Designing a minibinder for B9 domain-containing protein 1

The surface this binder covers on B9 domain-containing protein 1, from Hymenoptera, combines an exposed beta strand with a largely hydrophobic patch between a sheet and a helix. The 64-residue minibinder lays its first strand alongside the target's, backbone to backbone, and rests its helix on the patch. All structures and effects on binding here are computed predictions, not measurements.

Target sequence: MSIEGEFFLSITGSIEYAEFYDIDNAYCKYGFHFGPEWSVVAGIEEGLTQICKCSDDPRNLAVWNFPLEVTFKSTNPYGWPQLILSVYGLDVFGHDVIRGYGVCHLPLKIGHHEKRVSVYVPESSSMLQRFAAWLTGRRPELIDPTILATGGGRELTRMRVEGIVTVTFNVVLKDFFKLGYNNGDHQKK

Starting binder: RRVYVDVTVDEDGQITVEIDSDDASDDDVEAAENAALLMRLVYGLGDDDDDDFRPSSTIRFRRR

The predicted pose of the binder on its target:
């Protein structure tokens, strides 16, 4: 019996493959970001794919077929979980080089989904450092927060698309609709 | 030829995304939305918005 007000989101799926412009020997690190009222109750919260050597074939794919399996519980649909991807390649000396970051929400609707997740790298080195700090759990204030105030109140970041990662999800919800929430799958007048 | 996405964050934390696209395909919309999500995380911005339990952002398409 669930605790009153709780619902569950269960995900199975796969980080299938990626299409890159210029990356070889690539692997993907994944994790999830979710709101403070969400918690993982089963499965795996983070992981690394194997390294894949892209070929000269016309598709130039990095094929991983890496399984995803995770179940969340929550009392609040806000803060819906997001899949976070970081793609690495190896240089000629065997060192890891970050090649891009991507994120997408886990699908809201029950059933099978395929998501094409673009991966980006910022063109400025300062923003790249900010991405790296975010990924390692450092707080955003490592970068001077007054930039927004002094730059006319706006900050522009140009990002290059480095590739697309194809991810599949199979979504199951339990007790979500009983609590009166609506994600578009279950409509009542 | 490489695709670029420009993301602007203002002092109120509002995010605008500009992406080069002639037809605003579903893939281009998704790419712009996911770029906004990434920047929201990097800036430590909350998910407080009026969209289906997901943050939303302004998306603009630039014709080439």

Each mutant is made from and compared with the reference, the best design up to that point, beginning with the starting binder.

With T8K/N34K/L41V, the modelled interaction gets far weaker. In the reference, the binder's strand residue T8 lies against target R154, while on its helix N34 meets target V103 and C104, and L41 reaches target H33, I84, V103 and W134. Added positive charge or a shortened hydrophobic side chain could be responsible, but the mutant cannot be placed reliably enough to tell.

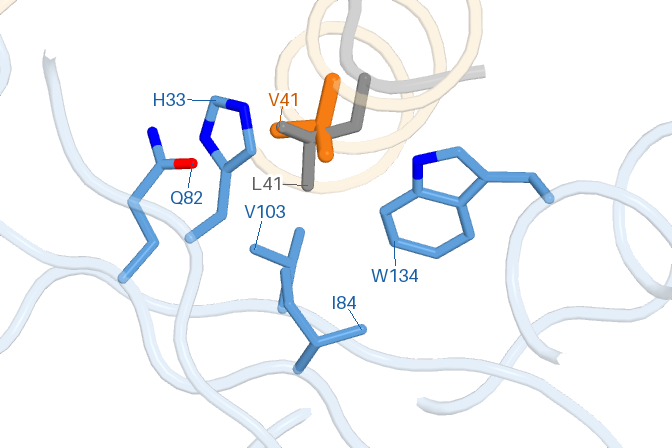
Binder edit L41V, with the old side chain in gray, the new one in orange, and target H33, I84, V103 and W134 in blue. The close-ups each come from a single predicted structure, whose polar contacts are dashed; the text goes by what most predictions agree on, which may be fewer bonds.

L38K/G44N/D51T also weakens the modelled interaction drastically, leaving its geometry uncertain. Binder loop residues G44 and D51 only graze the target in the reference, whereas the helix's L38 nestles among target Y101, Y120, F131 and W134. Burying a charge among those rings is the likeliest cost, though it is not tested alone.

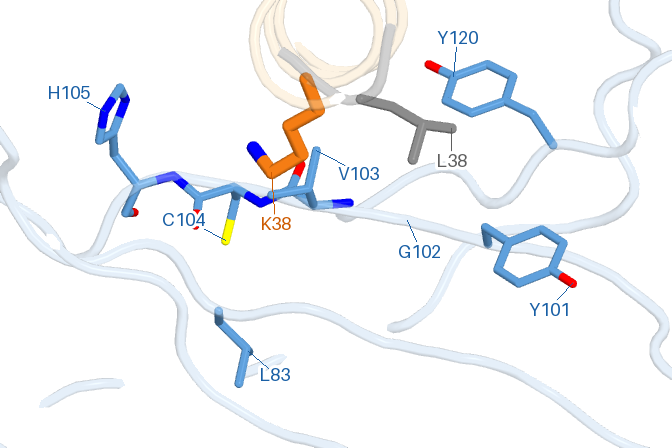
L38K, laid onto the reference pose, near target Y101, V103 and Y120.

For L37E/V42S/F53V, the modelled interaction is weaker. Binder position 37 trades target H105 for V103 and a hydrogen bond to Q82, and loop position 53 loses a faint contact. On the helix, serine 42 keeps target R130 and F131 but gives up W134. The new polar contacts may not repay the lost hydrophobic packing.

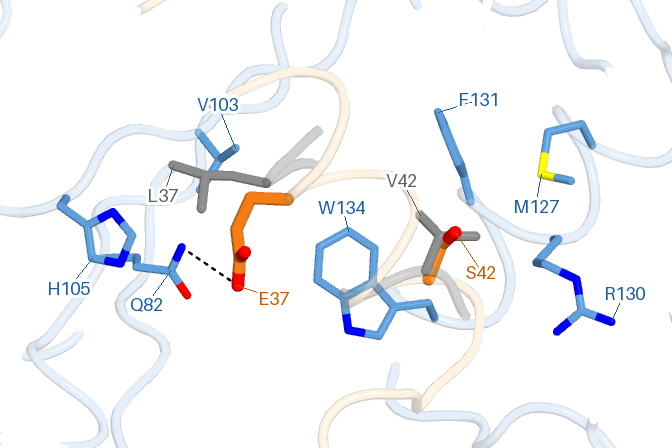
V42S and L37E with target Q82, H105, R130, F131 and W134.

L38I leaves the modelled interaction about the same. Isoleucine retains target Y120 and F131 and exchanges Y101 and W134 for V103, suggesting that this patch accepts more than one hydrophobic shape.

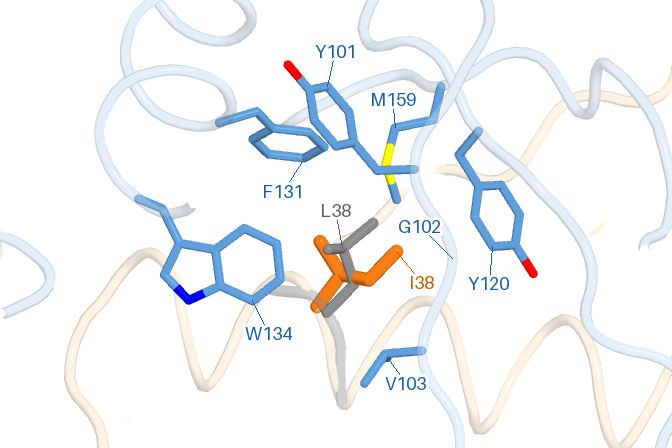
L38I among target Y101, V103, Y120, F131 and W134.

F53S makes little difference to predicted binding. This loop phenylalanine only brushes target Y78, so there is probably little to lose when serine finds no lasting partner.

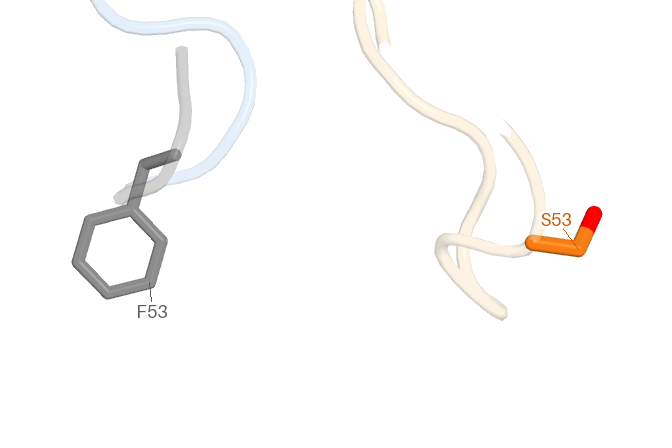
F53S, with the old binder laid onto the new pose and no target residue close enough to draw.

V5A strengthens the modelled interaction and becomes the reference. Like valine, alanine on the binder's first strand touches target Y120 and hydrogen-bonds to the backbone of target M159. The contacts change on the helix instead, where binder N34 leaves target C104, meets V117 and hydrogen-bonds to the backbone of V103 and S118. A smaller side chain may let the helix settle more favorably.

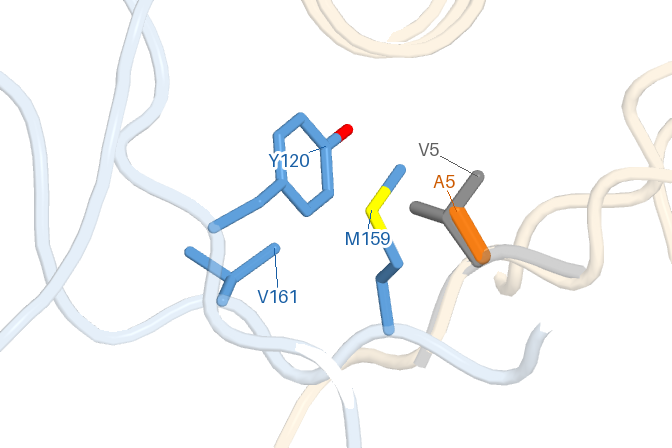
V5A beside target Y120, M159 and V161.

After V7N/N34F/D50I, the modelled interaction is much weaker, with no dependable placement. In the reference, binder V7 pairs with the backbone of target T157, and the backbone of binder D50 bonds to target Y78. Phenylalanine at 34 cannot make asparagine's side-chain hydrogen bonds, a plausible cause, although any of the edits could contribute.

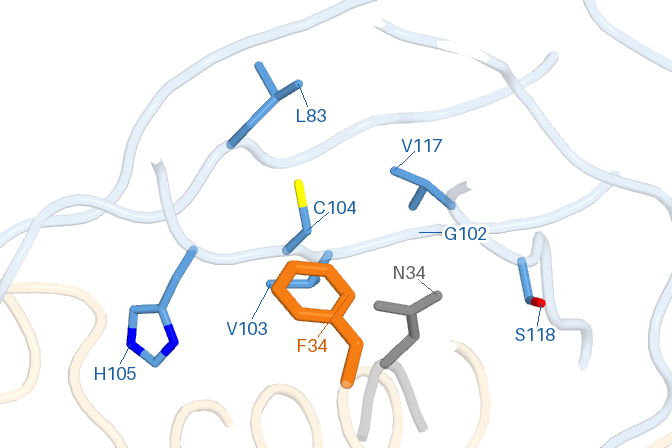
N34F, laid onto the reference pose, near target V103, V117 and S118.

N34Q holds the modelled interaction roughly level. The longer amide still touches target V117 and bonds to the target backbone, now at R116 and S118 instead of V103 and S118. Either amide seems to suit this spot.

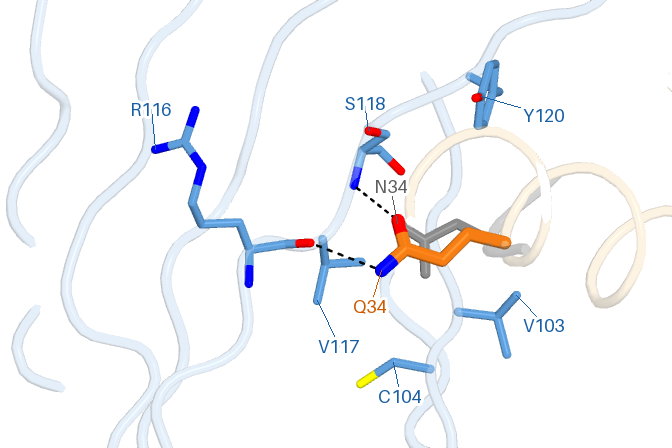
N34Q with target V103, R116, V117 and S118.

V3P/Y43H/F53L brings no clear change in the modelled interaction. Proline preserves the binder strand's backbone bond to target V161. On the helix, histidine keeps tyrosine's hydrogen bond to target E155 and adds one to R130. That may offset losses elsewhere, including binder position 53's contacts with target P77 and Y78.

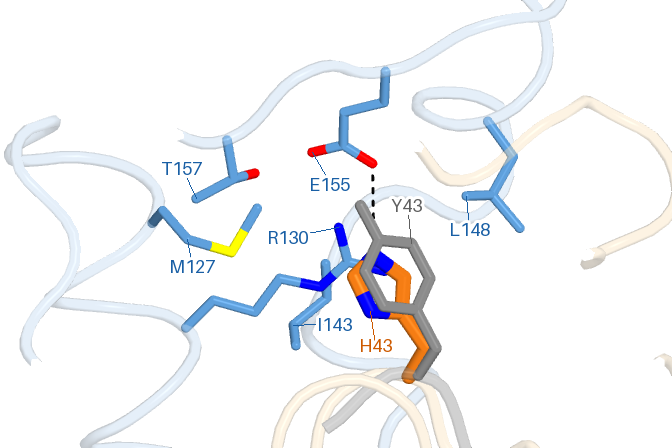
Y43H near target R130 and E155.

With D47I, predicted binding stays much as it was. The binder's loop aspartate skims target Y78 and G79, and isoleucine rests more firmly against G79, perhaps too peripheral a contact to matter.

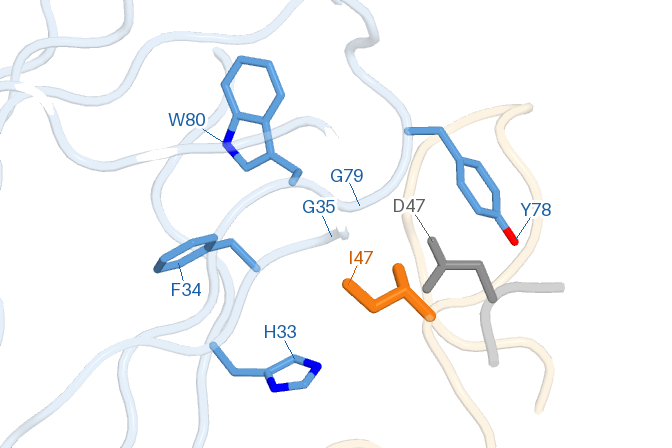
D47I beside target Y78, G79 and W80.

I19Y/N34Q/D48I makes the modelled interaction stronger, and these edits join V5A in the reference. On the binder's second strand, tyrosine 19 leans against target Y120, which isoleucine hardly reached. Glutamine 34 bonds to the backbone of target R116 and S118, while loop position 48 has no stable contact before or after. Since N34Q alone was neutral, the aromatic contact is an appealing explanation, but D48I or the combination could also be responsible.

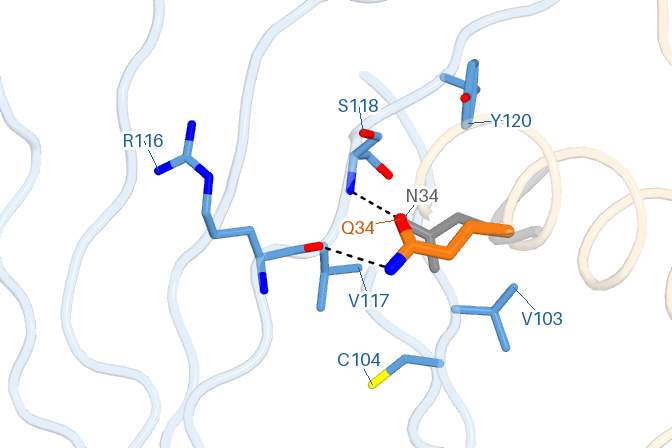
N34Q in the combined mutant, with target R116, S118 and Y120.

R2Q/V7F/L38E leaves the modelled interaction far weaker and the binder's position unresolved. In the reference, binder R2 sits by target R160, binder V7 pairs with target T157, and binder L38 fills the aromatic patch. As with the mutant carrying L38K, a buried charge is a likely culprit, though the bulky ring at 7 may also interfere.

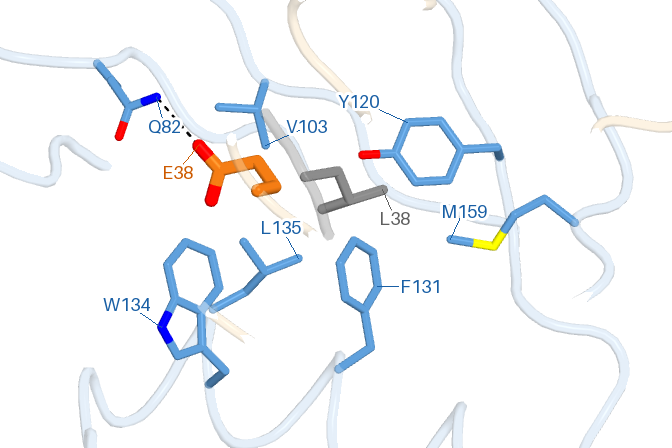
L38E among target Y120, F131, W134 and M159.

A5L weakens the modelled interaction. Leucine keeps the backbone bond and the contact with target Y120, and adds packing against target M159, but binder Y19 loses its hold on Y120. Alanine has now outperformed both valine and leucine, suggesting that bulk here disturbs the fit of other binder residues.

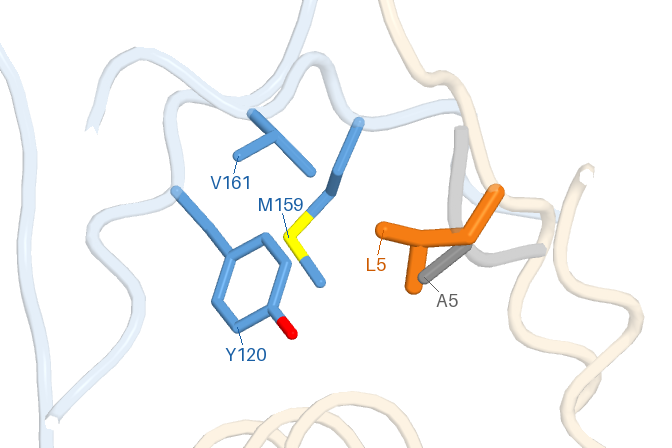
A5L beside target Y120, M159 and V161.

For Y43R/D47P/P55R, the modelled interaction is about unchanged. Arginine 43 replaces a hydrogen bond to target E155 with a salt bridge, but sits near the positively charged target R130, so the effects may cancel. In the binder's loop, proline 47 picks up target Y78 and G79, while position 55 loses a glancing contact with target H105.

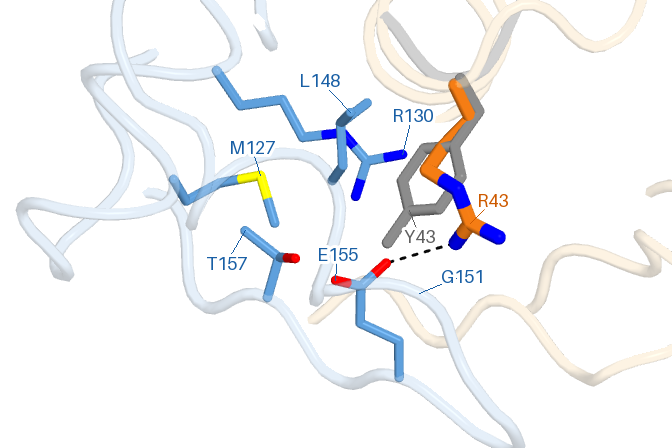
Y43R with target R130, L148 and E155.

D27E has no appreciable effect on predicted binding. The longer acid on the binder's helix forms a salt bridge with target R116, which aspartate only grazes in the reference. Competition from water may explain why this earns so little.

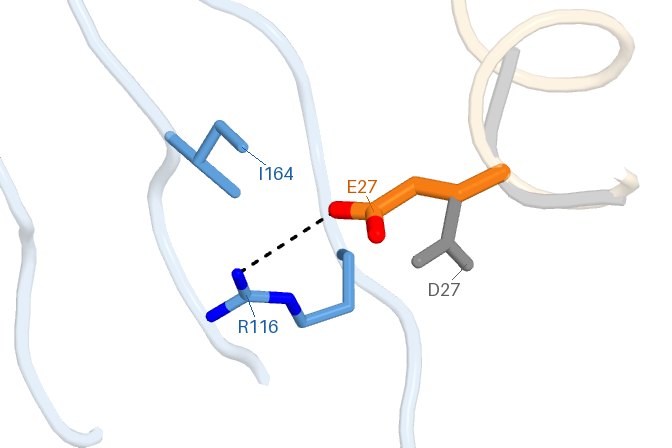
D27E near target R116 and I164.

D47I, now made on the current reference, again leaves the modelled interaction level. Aspartate has no persistent partner here, and isoleucine just brushes target G79.

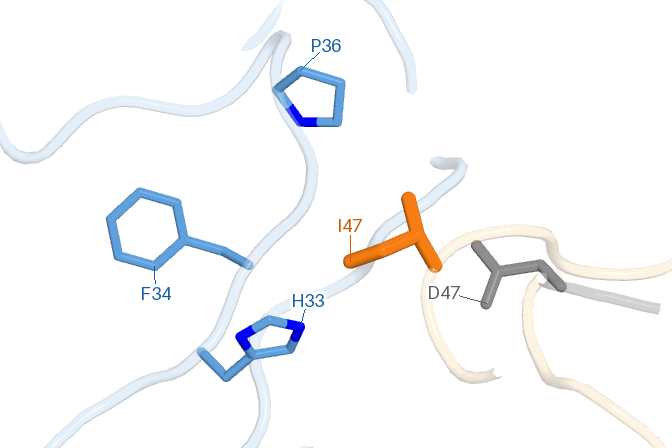
D47I, with the old binder laid onto the new pose, near target H33, F34 and P36.

With D49S, the modelled interaction holds steady. Neither side chain engages the target consistently from this loop position.

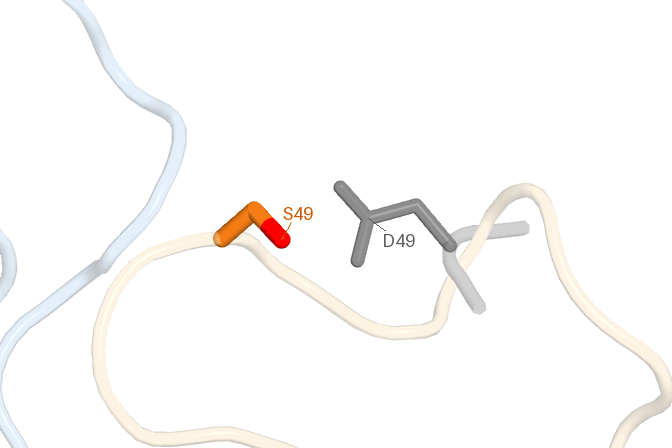
D49S, with the old binder laid onto the new pose and no target residue near enough to show.

The best design overall carries V5A/I19Y/N34Q/D48I. Its interface is confidently predicted, and its modelled interaction is stronger than the starting binder's.

Final binder: RRVYADVTVDEDGQITVEYDSDDASDDDVEAAEQAALLMRLVYGLGDIDDDDFRPSSTIRFRRR

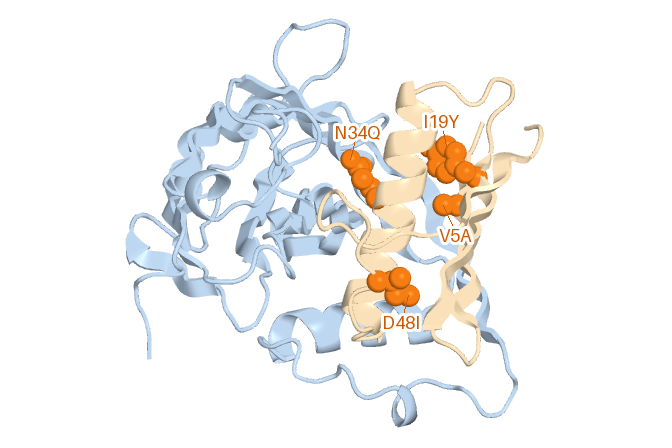
The final complex, with the target in pale blue, the binder in pale orange, and side chains that differ from the start as orange spheres.

Against this target, the predictions favor a binder strand whose positions 3, 5, 7 and 9 pair with the backbone of target V161, M159, T157 and E155, with a small alanine at 5. On the binder's helix, they favor hydrophobic side chains at 37, 38, 39, 41 and 42, with leucine or isoleucine at 38. An amide suits position 34, position 43 accepts several partners for target E155, and tyrosine at 19 may help by covering target Y120.

The predictions argue against bulk at binder position 5. On the less direct evidence of combined edits, they also discourage charge at 38, lysine or phenylalanine at 34, asparagine or phenylalanine at 7, and trimming the helix's hydrophobic face or making it polar. Extra salt bridges at the rim and single edits to loop positions 47, 49 and 53 bring little predicted gain.